# Side-chain replacements in a nanobody directed against RuvC

The target is the crossover junction endodeoxyribonuclease RuvC from Anaplasmataceae.

Target sequence: MNVIGLDPGLNHTGWGILSIEKDIKLIGNGVIKTNNKETPGQRLNKIHKELINILNSYQINSASMEEVFINKNPRSSISLCYARGVLLLTLNAMNIQVFEYSSNYVKKSITGNGHAKKEQVHFMVEKILNVEFKGTYDISDAIAVALCHAYSKNNF

Starting nanobody, numbered sequentially rather than by an antibody scheme: ELQLVESGGGLVQAGGSLTVSCAASGDISGIVVMGWSRQAPGKERELVAEIFLIGLTKYADTVKGRFTISRDNAKNTLYLQMNSLKPEDTAMYYCAALTLEGDPFYEHWGQGTQVTVSG

Predicted structure:
């Protein structure tokens, strides 16, 4: 069973794929990047096409992402919603069910603290999967929601 | 201050079973991993089993299928159920916990409980 975690963003969309069998393994990860000099439609189309390629490469059974949180910066919230919309459309078109989790729930599942810092989440993702990441938190945030999703049914 | 106290060690015949326990007390908030390690005389300490807050369990290859780690969150107690015991399992068994307070690599250790398996 393969699950994908997604960290939506118009500039950067992080993704991570877990294989859930006897053990949990990270089998793929990356960041979809767009150019802010392109039109919004061009940027969204790139996210769409790159996600399709990822979904075809790994045979994904379910997807996960954080629930939307509207902050006081309307522009960043709108850009987030654009990216989320394209991800939801693409996943639905490929018959992949999407599960959403609050940021606090994801953080609490991983670190025991619903208000954990990104560094703490990053550390725990690396510890759980016995891997090291370089670069931004987009990948570790995507993987954190995938881990939360993979273990959500263990909280009966 | 976090304290870990092991109990339940003892003498058992080969092929037998034993459960060891680790009671956590004090500042238990922030524990994200608990586990068991063991050390035989003249040997290096080795990781036996871990349980993560999220629910993931991991085992050393030498104990897979024989040992089961579990945690009772209401009692803040960690267990290691050991079945089909072998003389090679004879060791001091230590409880450990990882917290994220301050330095993320801060491990806490108990004093250990002796398990002796007679052939």
């Amino acid at each position: 069973m393969n699950v994908i975690g997604l960290d939506p963003g118009l500039n950067h969309t992080g993704w991570g794929i877990l294989s859930i069998e006897k053990d949990i393994k990270l089998i793929g990860n990356g960041v979809i990047k767009t150019n802010n000099k392109e039109t919004p439609g061009q940027r969204l189309n790139k996210i769409h096409k790159e996600l399709i390629n990822i979904l075809n490469s790994y045979q994904i059974n379910s997807a996960s992402m954080e629930e939307v949180f509207i902050n006081k910066n309307p522009r960043s919230s709108i850009s987030l919603c654009y990216a989320r919309g394209v991800l939801l459309l693409t996943l639905n078109a490929m018959n992949i069910q999407v599960f959403e989790y609050s940021s606090n729930y994801v953080k609490k599942s991983i670190t025991g603290n619903g208000h954990a810092k990104k560094e703490q989440v990053h550390f725990m993702v690396e510890k759980i999967l016995n891997v090291e990441f370089k670069g931004t938190y987009d990948i570790s945030d995507a993987i954190a929601v995938a881990l939360c999703h993979a273990y959500s049914k263990n909280n009966f | 201050e976090l304290q870990l106290v092991e109990s339940g060690g003892g003498l058992v015949q080969a092929g037998g079973s034993l459960t060891v326990s680790c009671a956590a007390s004090g500042d238990i908030s922030g524990i994200v991993v608990m586990g068991w390690s063991r050390q035989a005389p003249g040997k290096e300490r080795e990781l036996v089993a871990e349980i993560f807050l999220i629910g993931l369990t991991k085992y050393a290859d030498t104990v897979k299928g024989r040992f089961t780690i579990s945690r009772d969150n209401a009692k803040n107690t960690l267990y290691l159920q050991m079945n089909s015991l072998k003389p090679e399992d004879t060791a001091m068994y230590y409880c450990a916990a990882l917290t994220l307070e301050g330095d993320p690599f801060y491990e806490h250790w108990g004093q250990g409980t002796q398990v002796t398996v007679s052939g």

All structures and binding changes described here are computational predictions, not laboratory measurements.

## Round 1: V33Y + F52L

In the binder, V33 of CDR1 grazes target M124, while F52 of CDR2 rests against target K127 and I128. Predicted binding for V33Y + F52L is far weaker than for the starting design, which remains the baseline. The variant cannot be placed reliably on the target. Crowding by tyrosine or loss of the aromatic surface at 52 could each be responsible.

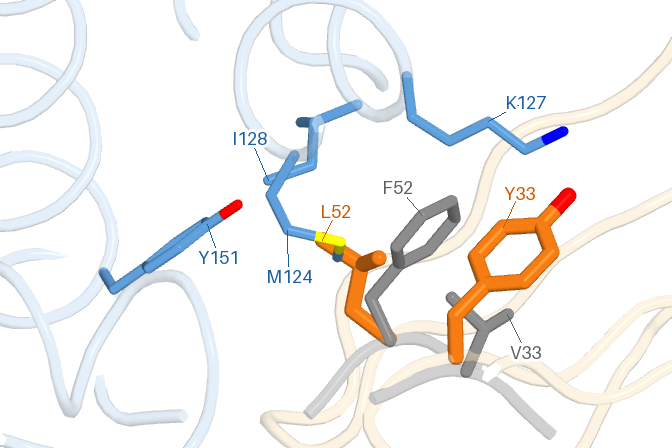
F52L and V33Y near target M124, K127, I128 and Y151, with old side chains gray, new ones orange and target residues blue. Each close-up shows one of several predicted models, with close polar atoms joined by dashes; some don't hold up in repeat predictions, and the text doesn't count them.

## Round 2: L53H + G55V

Both CDR2 residues make only marginal contact, L53 with target K108, S109, T111 and G112, and G55 with target Y151. The pair is expected to weaken binding and is not retained. H53 hydrogen-bonds to the target backbone at S109 and G112, but binder I54 loses target S109 and L147, and binder L56 loses target Y151. The new polar contacts apparently fail to compensate for disturbed packing along the loop.

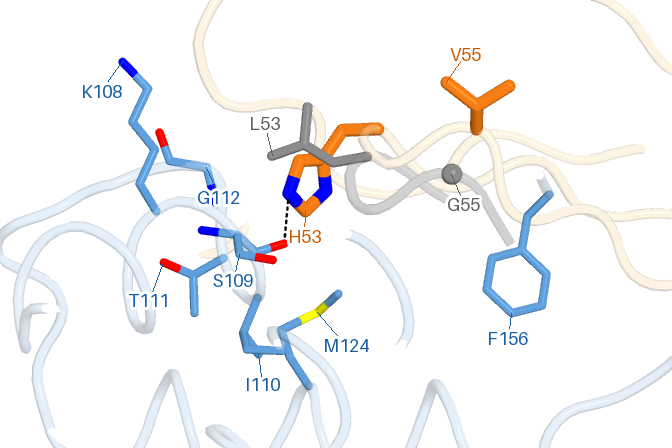
L53H and G55V with target K108 through G112, M124 and F156.

## Round 3: E50K

Binder E50, in CDR2, lies just within reach of target K127. Introducing E50K sharply lowers predicted affinity, so the baseline stands. No dependable complex emerges, plausibly because the charge reversal sets two mutually repelling lysines side by side.

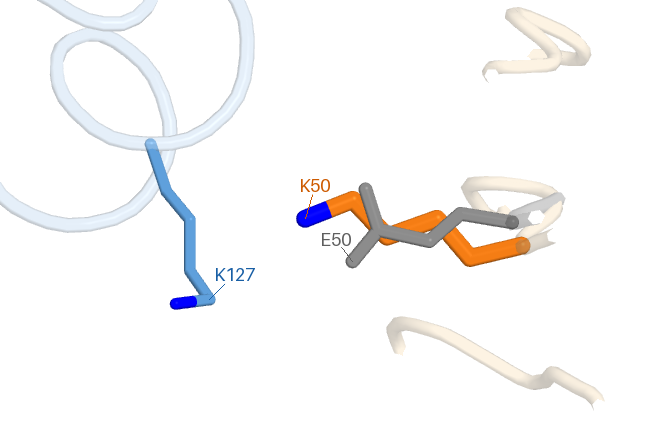
E50K beside target K127.

## Round 4: I54L + K58Y

Binder I54 sits against target S109, L147 and Y151, and K58, also in CDR2, hydrogen-bonds to the backbone of target I128. Once I54L + K58Y is introduced, the modelled interaction weakens greatly, and the pair is discarded. The binding orientation becomes uncertain, which could reflect either altered branching at 54 or removal of the lysine's hydrogen-bond donor.

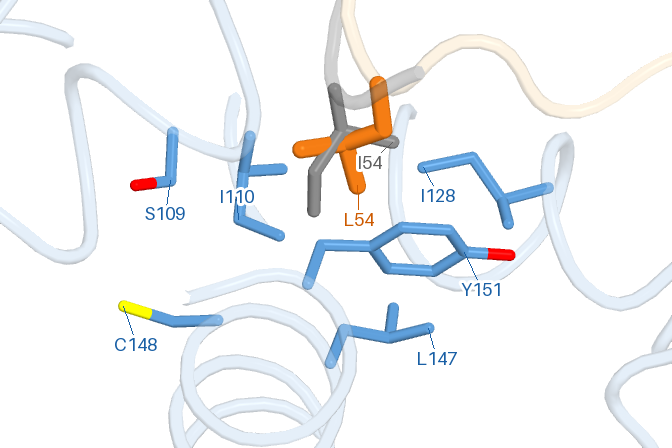
I54L among target S109, I110, I128, L147, C148 and Y151.

## Round 5: G55F + P104M

Binder G55 brushes target Y151, whereas P104 in CDR3 has no consistent partner. The prediction for G55F + P104M is impaired binding, leaving the baseline unchanged. Neither new side chain makes more than a glancing contact, and binder L100 shifts from target F123 and M124 toward Q120. Both variants that replace G55 fare worse, so the loop may need glycine's conformational freedom, although neither isolates that effect.

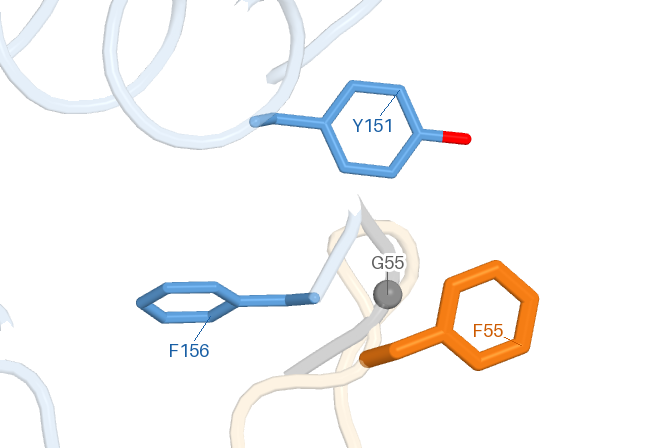
G55F with target Y151 and F156.

## Round 6: I54W

This replacement affects only binder I54, which lies against target S109, L147 and Y151. Following I54W, computed binding is reduced, and isoleucine stays. Tryptophan contacts target I110, M124, I128 and Y151 and hydrogen-bonds to the last, but no longer packs against S109 or L147. A close fit at the original site seems to matter more than a wider reach.

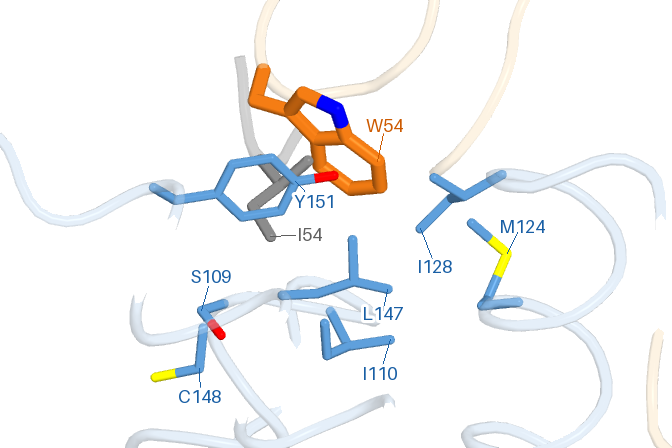
I54W with target S109, I110, M124, I128, L147 and Y151.

## Round 7: V33Q + P104E

Binder V33 lightly touches target M124, and binder P104 makes no lasting contact. Predicted binding for V33Q + P104E falls far below the baseline, and neither replacement is kept. Without a trustworthy arrangement the cause is uncertain, but bringing polar groups close to a largely hydrophobic surface may carry a desolvation cost.

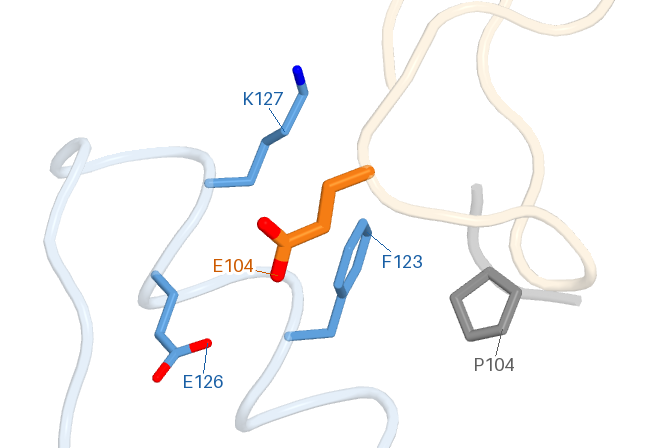
P104E, with the variant laid onto the earlier design's pose, near target F123, E126 and K127.

## Round 8: K58W

Binder K58 donates a hydrogen bond to the backbone of target I128. K58W is expected to weaken binding severely, so lysine remains. As with the tyrosine variant in round 4, no credible binding mode is found. This single replacement suggests that the site favors a slender, flexible donor over a bulky ring.

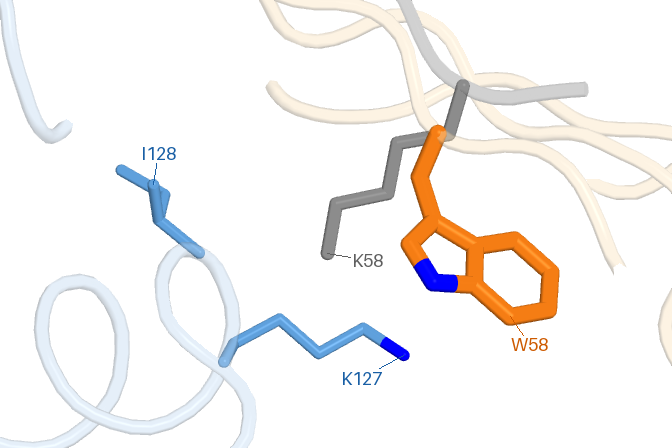
K58W next to target K127 and I128.

## Round 9: V33M + L100Y

Binder V33 skims target M124, while L100 in CDR3 covers target T111, F123 and M124. Introducing V33M + L100Y lowers predicted affinity, and the baseline holds. Y100 keeps target T111 but exchanges F123 and M124 for hydrogen bonds to N113 and Q120, while M33 only grazes target K127. Tyrosine may suit the hydrophobic patch less well, though the longer side chain at 33 could also contribute.

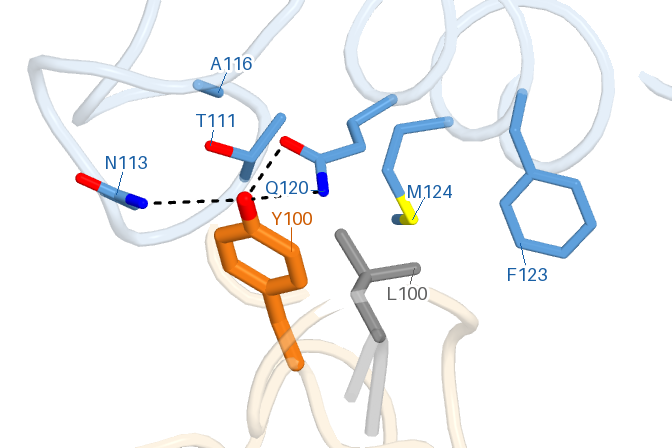
L100Y with target T111, N113, Q120, F123 and M124.

## Round 10: L98V + L100I

These CDR3 leucines share target F123, with L98 also reaching target K127 and L100 reaching target T111 and M124. With L98V + L100I, the modelled interaction weakens greatly, so both leucines stay. The complex is no longer well defined. Both new residues are hydrophobic, suggesting that reach and branching matter at one or both positions.

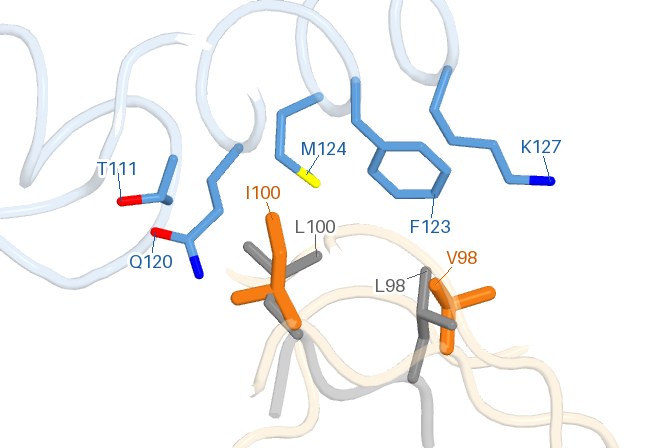
L100I and L98V with target T111, Q120, F123, M124 and K127.

## Round 11: P104L

Binder P104 has no stable contact with the target. The prediction for P104L is essentially unaltered binding, and it is not adopted. L104 brushes target Q120, which also gains packing from binder L100 and a hydrogen bond from the backbone of binder G102. Meanwhile, L100 leaves target T111, F123 and M124, so gains and losses may roughly cancel.

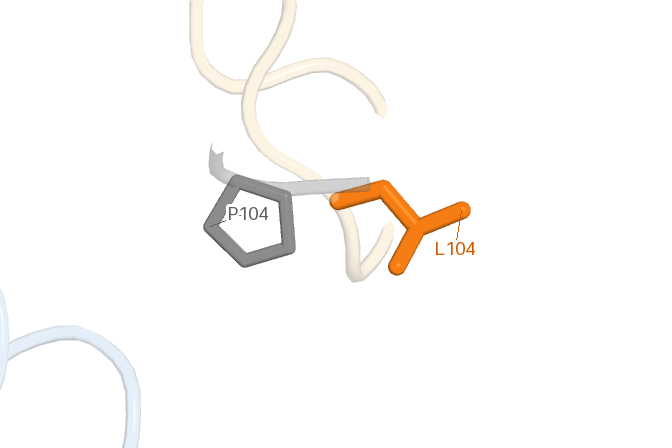
P104L, with the old binder laid onto the new pose and no target residue close enough to draw.

## Round 12: M34S + L53I

Binder M34, in CDR1, has no regular target partner, and binder L53 loosely borders target K108, S109, T111 and G112. Following M34S + L53I, computed binding is greatly enhanced, and this variant becomes the baseline. I53 now packs against target T111, and binder K58 gains a hydrogen bond to the backbone of target K127, though weaker variants also form that bond. S34 makes no steady target contact. These modest differences do not fully explain the gain, and an indirect effect of S34 on loop shape remains possible.

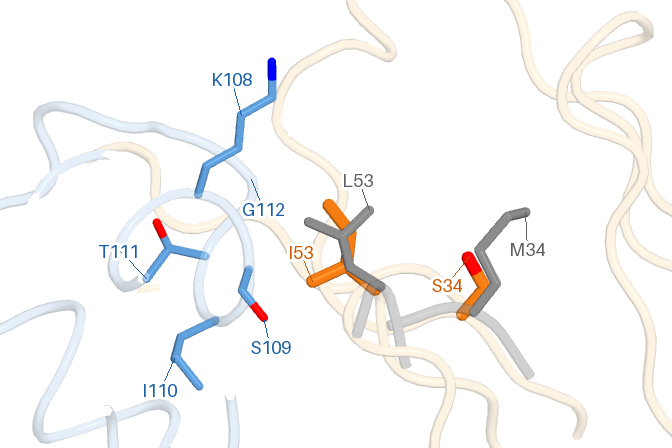
L53I and M34S with target K108 through G112.

## Round 13: I54F + L100A

Binder I54 contacts target S109, L147 and Y151. Binder L100 covers target T111, F123 and M124, and its backbone hydrogen-bonds to Q120. Predicted binding for I54F + L100A is far below the new baseline, which is retained. F54 trades target S109 and L147 for I110 and I128, and A100 keeps only the backbone bond. Lost packing at either site probably outweighs gains elsewhere, including a salt bridge from binder E50 to target K127.

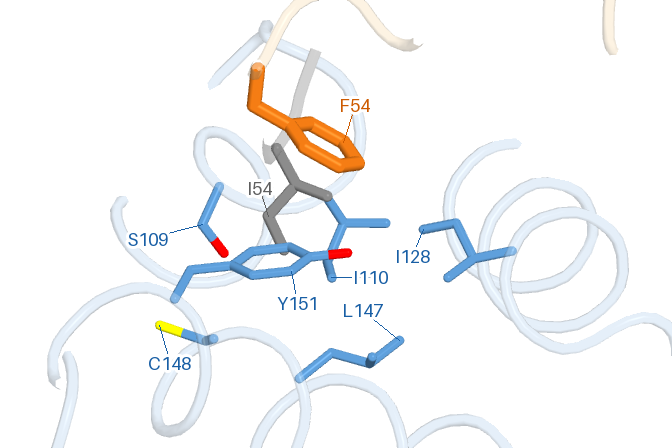
I54F among target S109, I110, I128, L147, C148 and Y151.

## Round 14: V32Y + F105L

V32 in CDR1 rests on target T111 and M124, and F105 in CDR3 on target Q120 and F123. V32Y + F105L is expected to weaken binding drastically and is dropped. No reliable placement results. Tyrosine may be too large for position 32, or leucine may be a poor substitute for the ring against target F123.

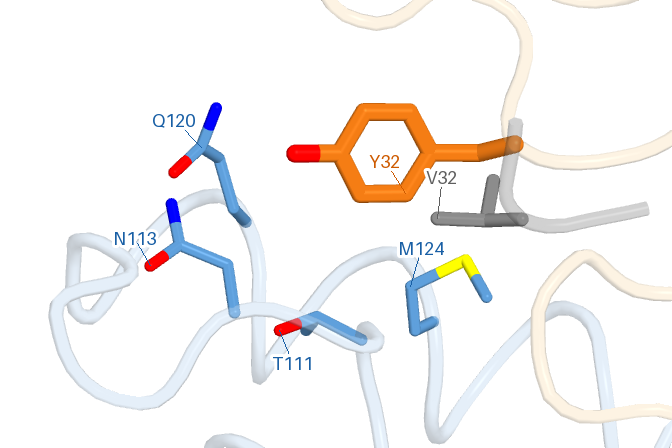
V32Y with target T111, N113, Q120 and M124.

## Round 15: V32P

Binder V32 spans target T111 and M124. Introducing V32P raises predicted affinity, and the replacement joins the baseline. Proline preserves both contacts, binder V33 and F52 gain packing against target M124, and binder E50 forms a salt bridge with target K127, although binder I53 loses target T111. The compact ring may restrain CDR1 in a shape that seats neighboring residues better.

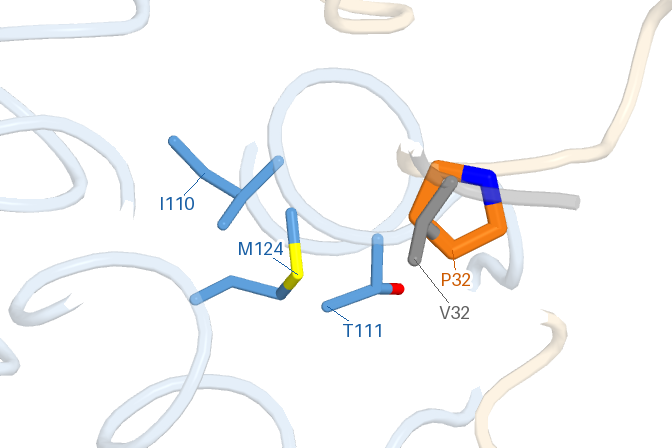
V32P beside target I110, T111 and M124.

## Round 16: P32L + L56I

Binder P32 contacts target T111 and M124, while L56 in CDR2 lies against target I128 and Y151. Once P32L + L56I is introduced, the modelled interaction weakens sharply, and the baseline is kept. The variant has no convincing bound arrangement. Limited room at 32 would agree with round 14, but altered branching at 56 cannot be excluded.

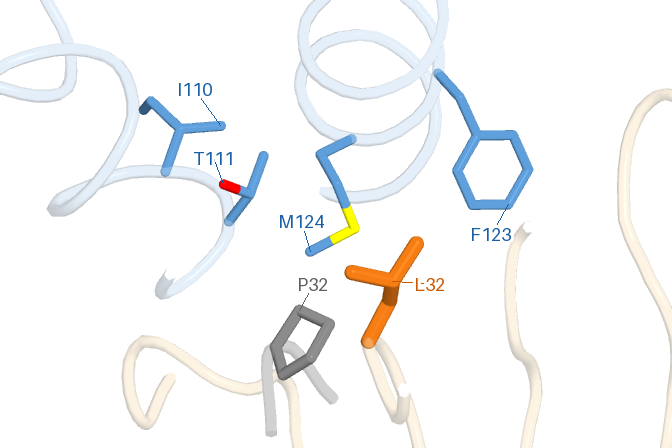
P32L with target I110, T111, F123 and M124.

## Round 17: G30N + V33A

In CDR1, G30 grazes target T111 and G112, and V33 now presses against target M124 and K127. The prediction for G30N + V33A is improved binding, and both replacements are carried forward. N30 hydrogen-bonds to target K108 and packs against G112, while A33 retains only light contact with valine's partners. The gain may come from the new polar anchor, relief of crowding at 33, or both.

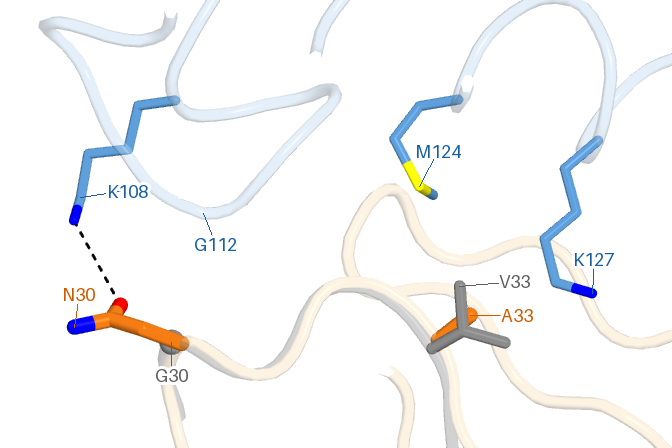
G30N and V33A with target K108, G112, M124 and K127.

## Round 18: I53Y + L98Y

Binder I53 skirts target K108 through G112, and binder L98 lies on target F123, M124 and K127. Following I53Y + L98Y, computed binding is reduced, and the pair is set aside. Y53 packs against target K108, S109 and G112, while binder N30 loses its hold on K108 and G112, suggesting competition for the same surface. Y98 also lacks leucine's contact with target M124.

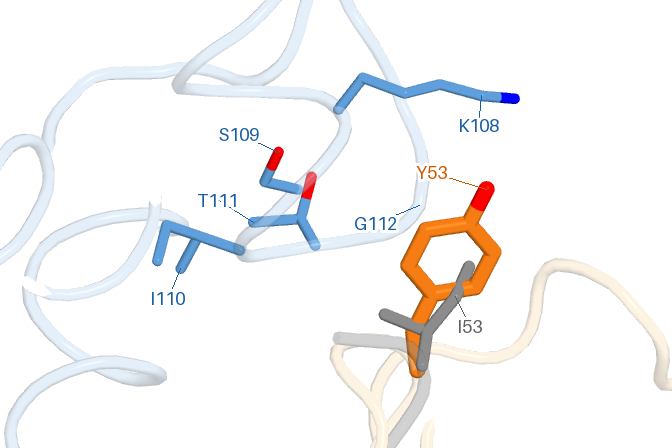
I53Y alongside target K108 through G112.

## The final design and what the target favors

The best design is that of round 17, which carries G30N + V32P + V33A + M34S + L53I and is predicted to bind far better than the starting nanobody, with a confidently modelled interface.

Final sequence: ELQLVESGGGLVQAGGSLTVSCAASGDISNIPASGWSRQAPGKERELVAEIFIIGLTKYADTVKGRFTISRDNAKNTLYLQMNSLKPEDTAMYYCAALTLEGDPFYEHWGQGTQVTVSG

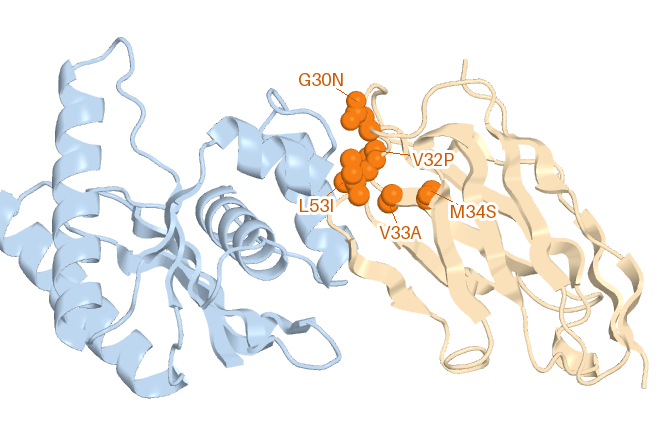
The whole final complex, with the target pale blue, the binder pale orange and side chains that differ from the start as orange spheres.

The predictions favor a closely fitted hydrophobic core laid across the target's helices. Binder P32, F52, L98, L100 and F105 together cover target T111, Q120, F123, M124, K127 and I128, while binder I54 and L56 meet the surface around target Y151. Single replacements support proline over valine at 32 and isoleucine over tryptophan at 54. The case for phenylalanines at 52 and 105 and leucines at 56, 98 and 100 rests on contacts and paired replacements.

Around this core, the predictions favor specific polar partners: binder E50 for target K127, binder K58 for the backbone of target I128, and binder N30 for target K108. N30 and the small A33 are supported only as a pair, as are S34 and I53. The clearest things to avoid in the binder are a positive charge at 50 and a large ring at 54 or 58. Paired replacements also argue against added bulk at 32, 33 or 55, rings at 53, and shortening the CDR3 leucines. New hydrogen bonds appear most useful when the core packing survives alongside them.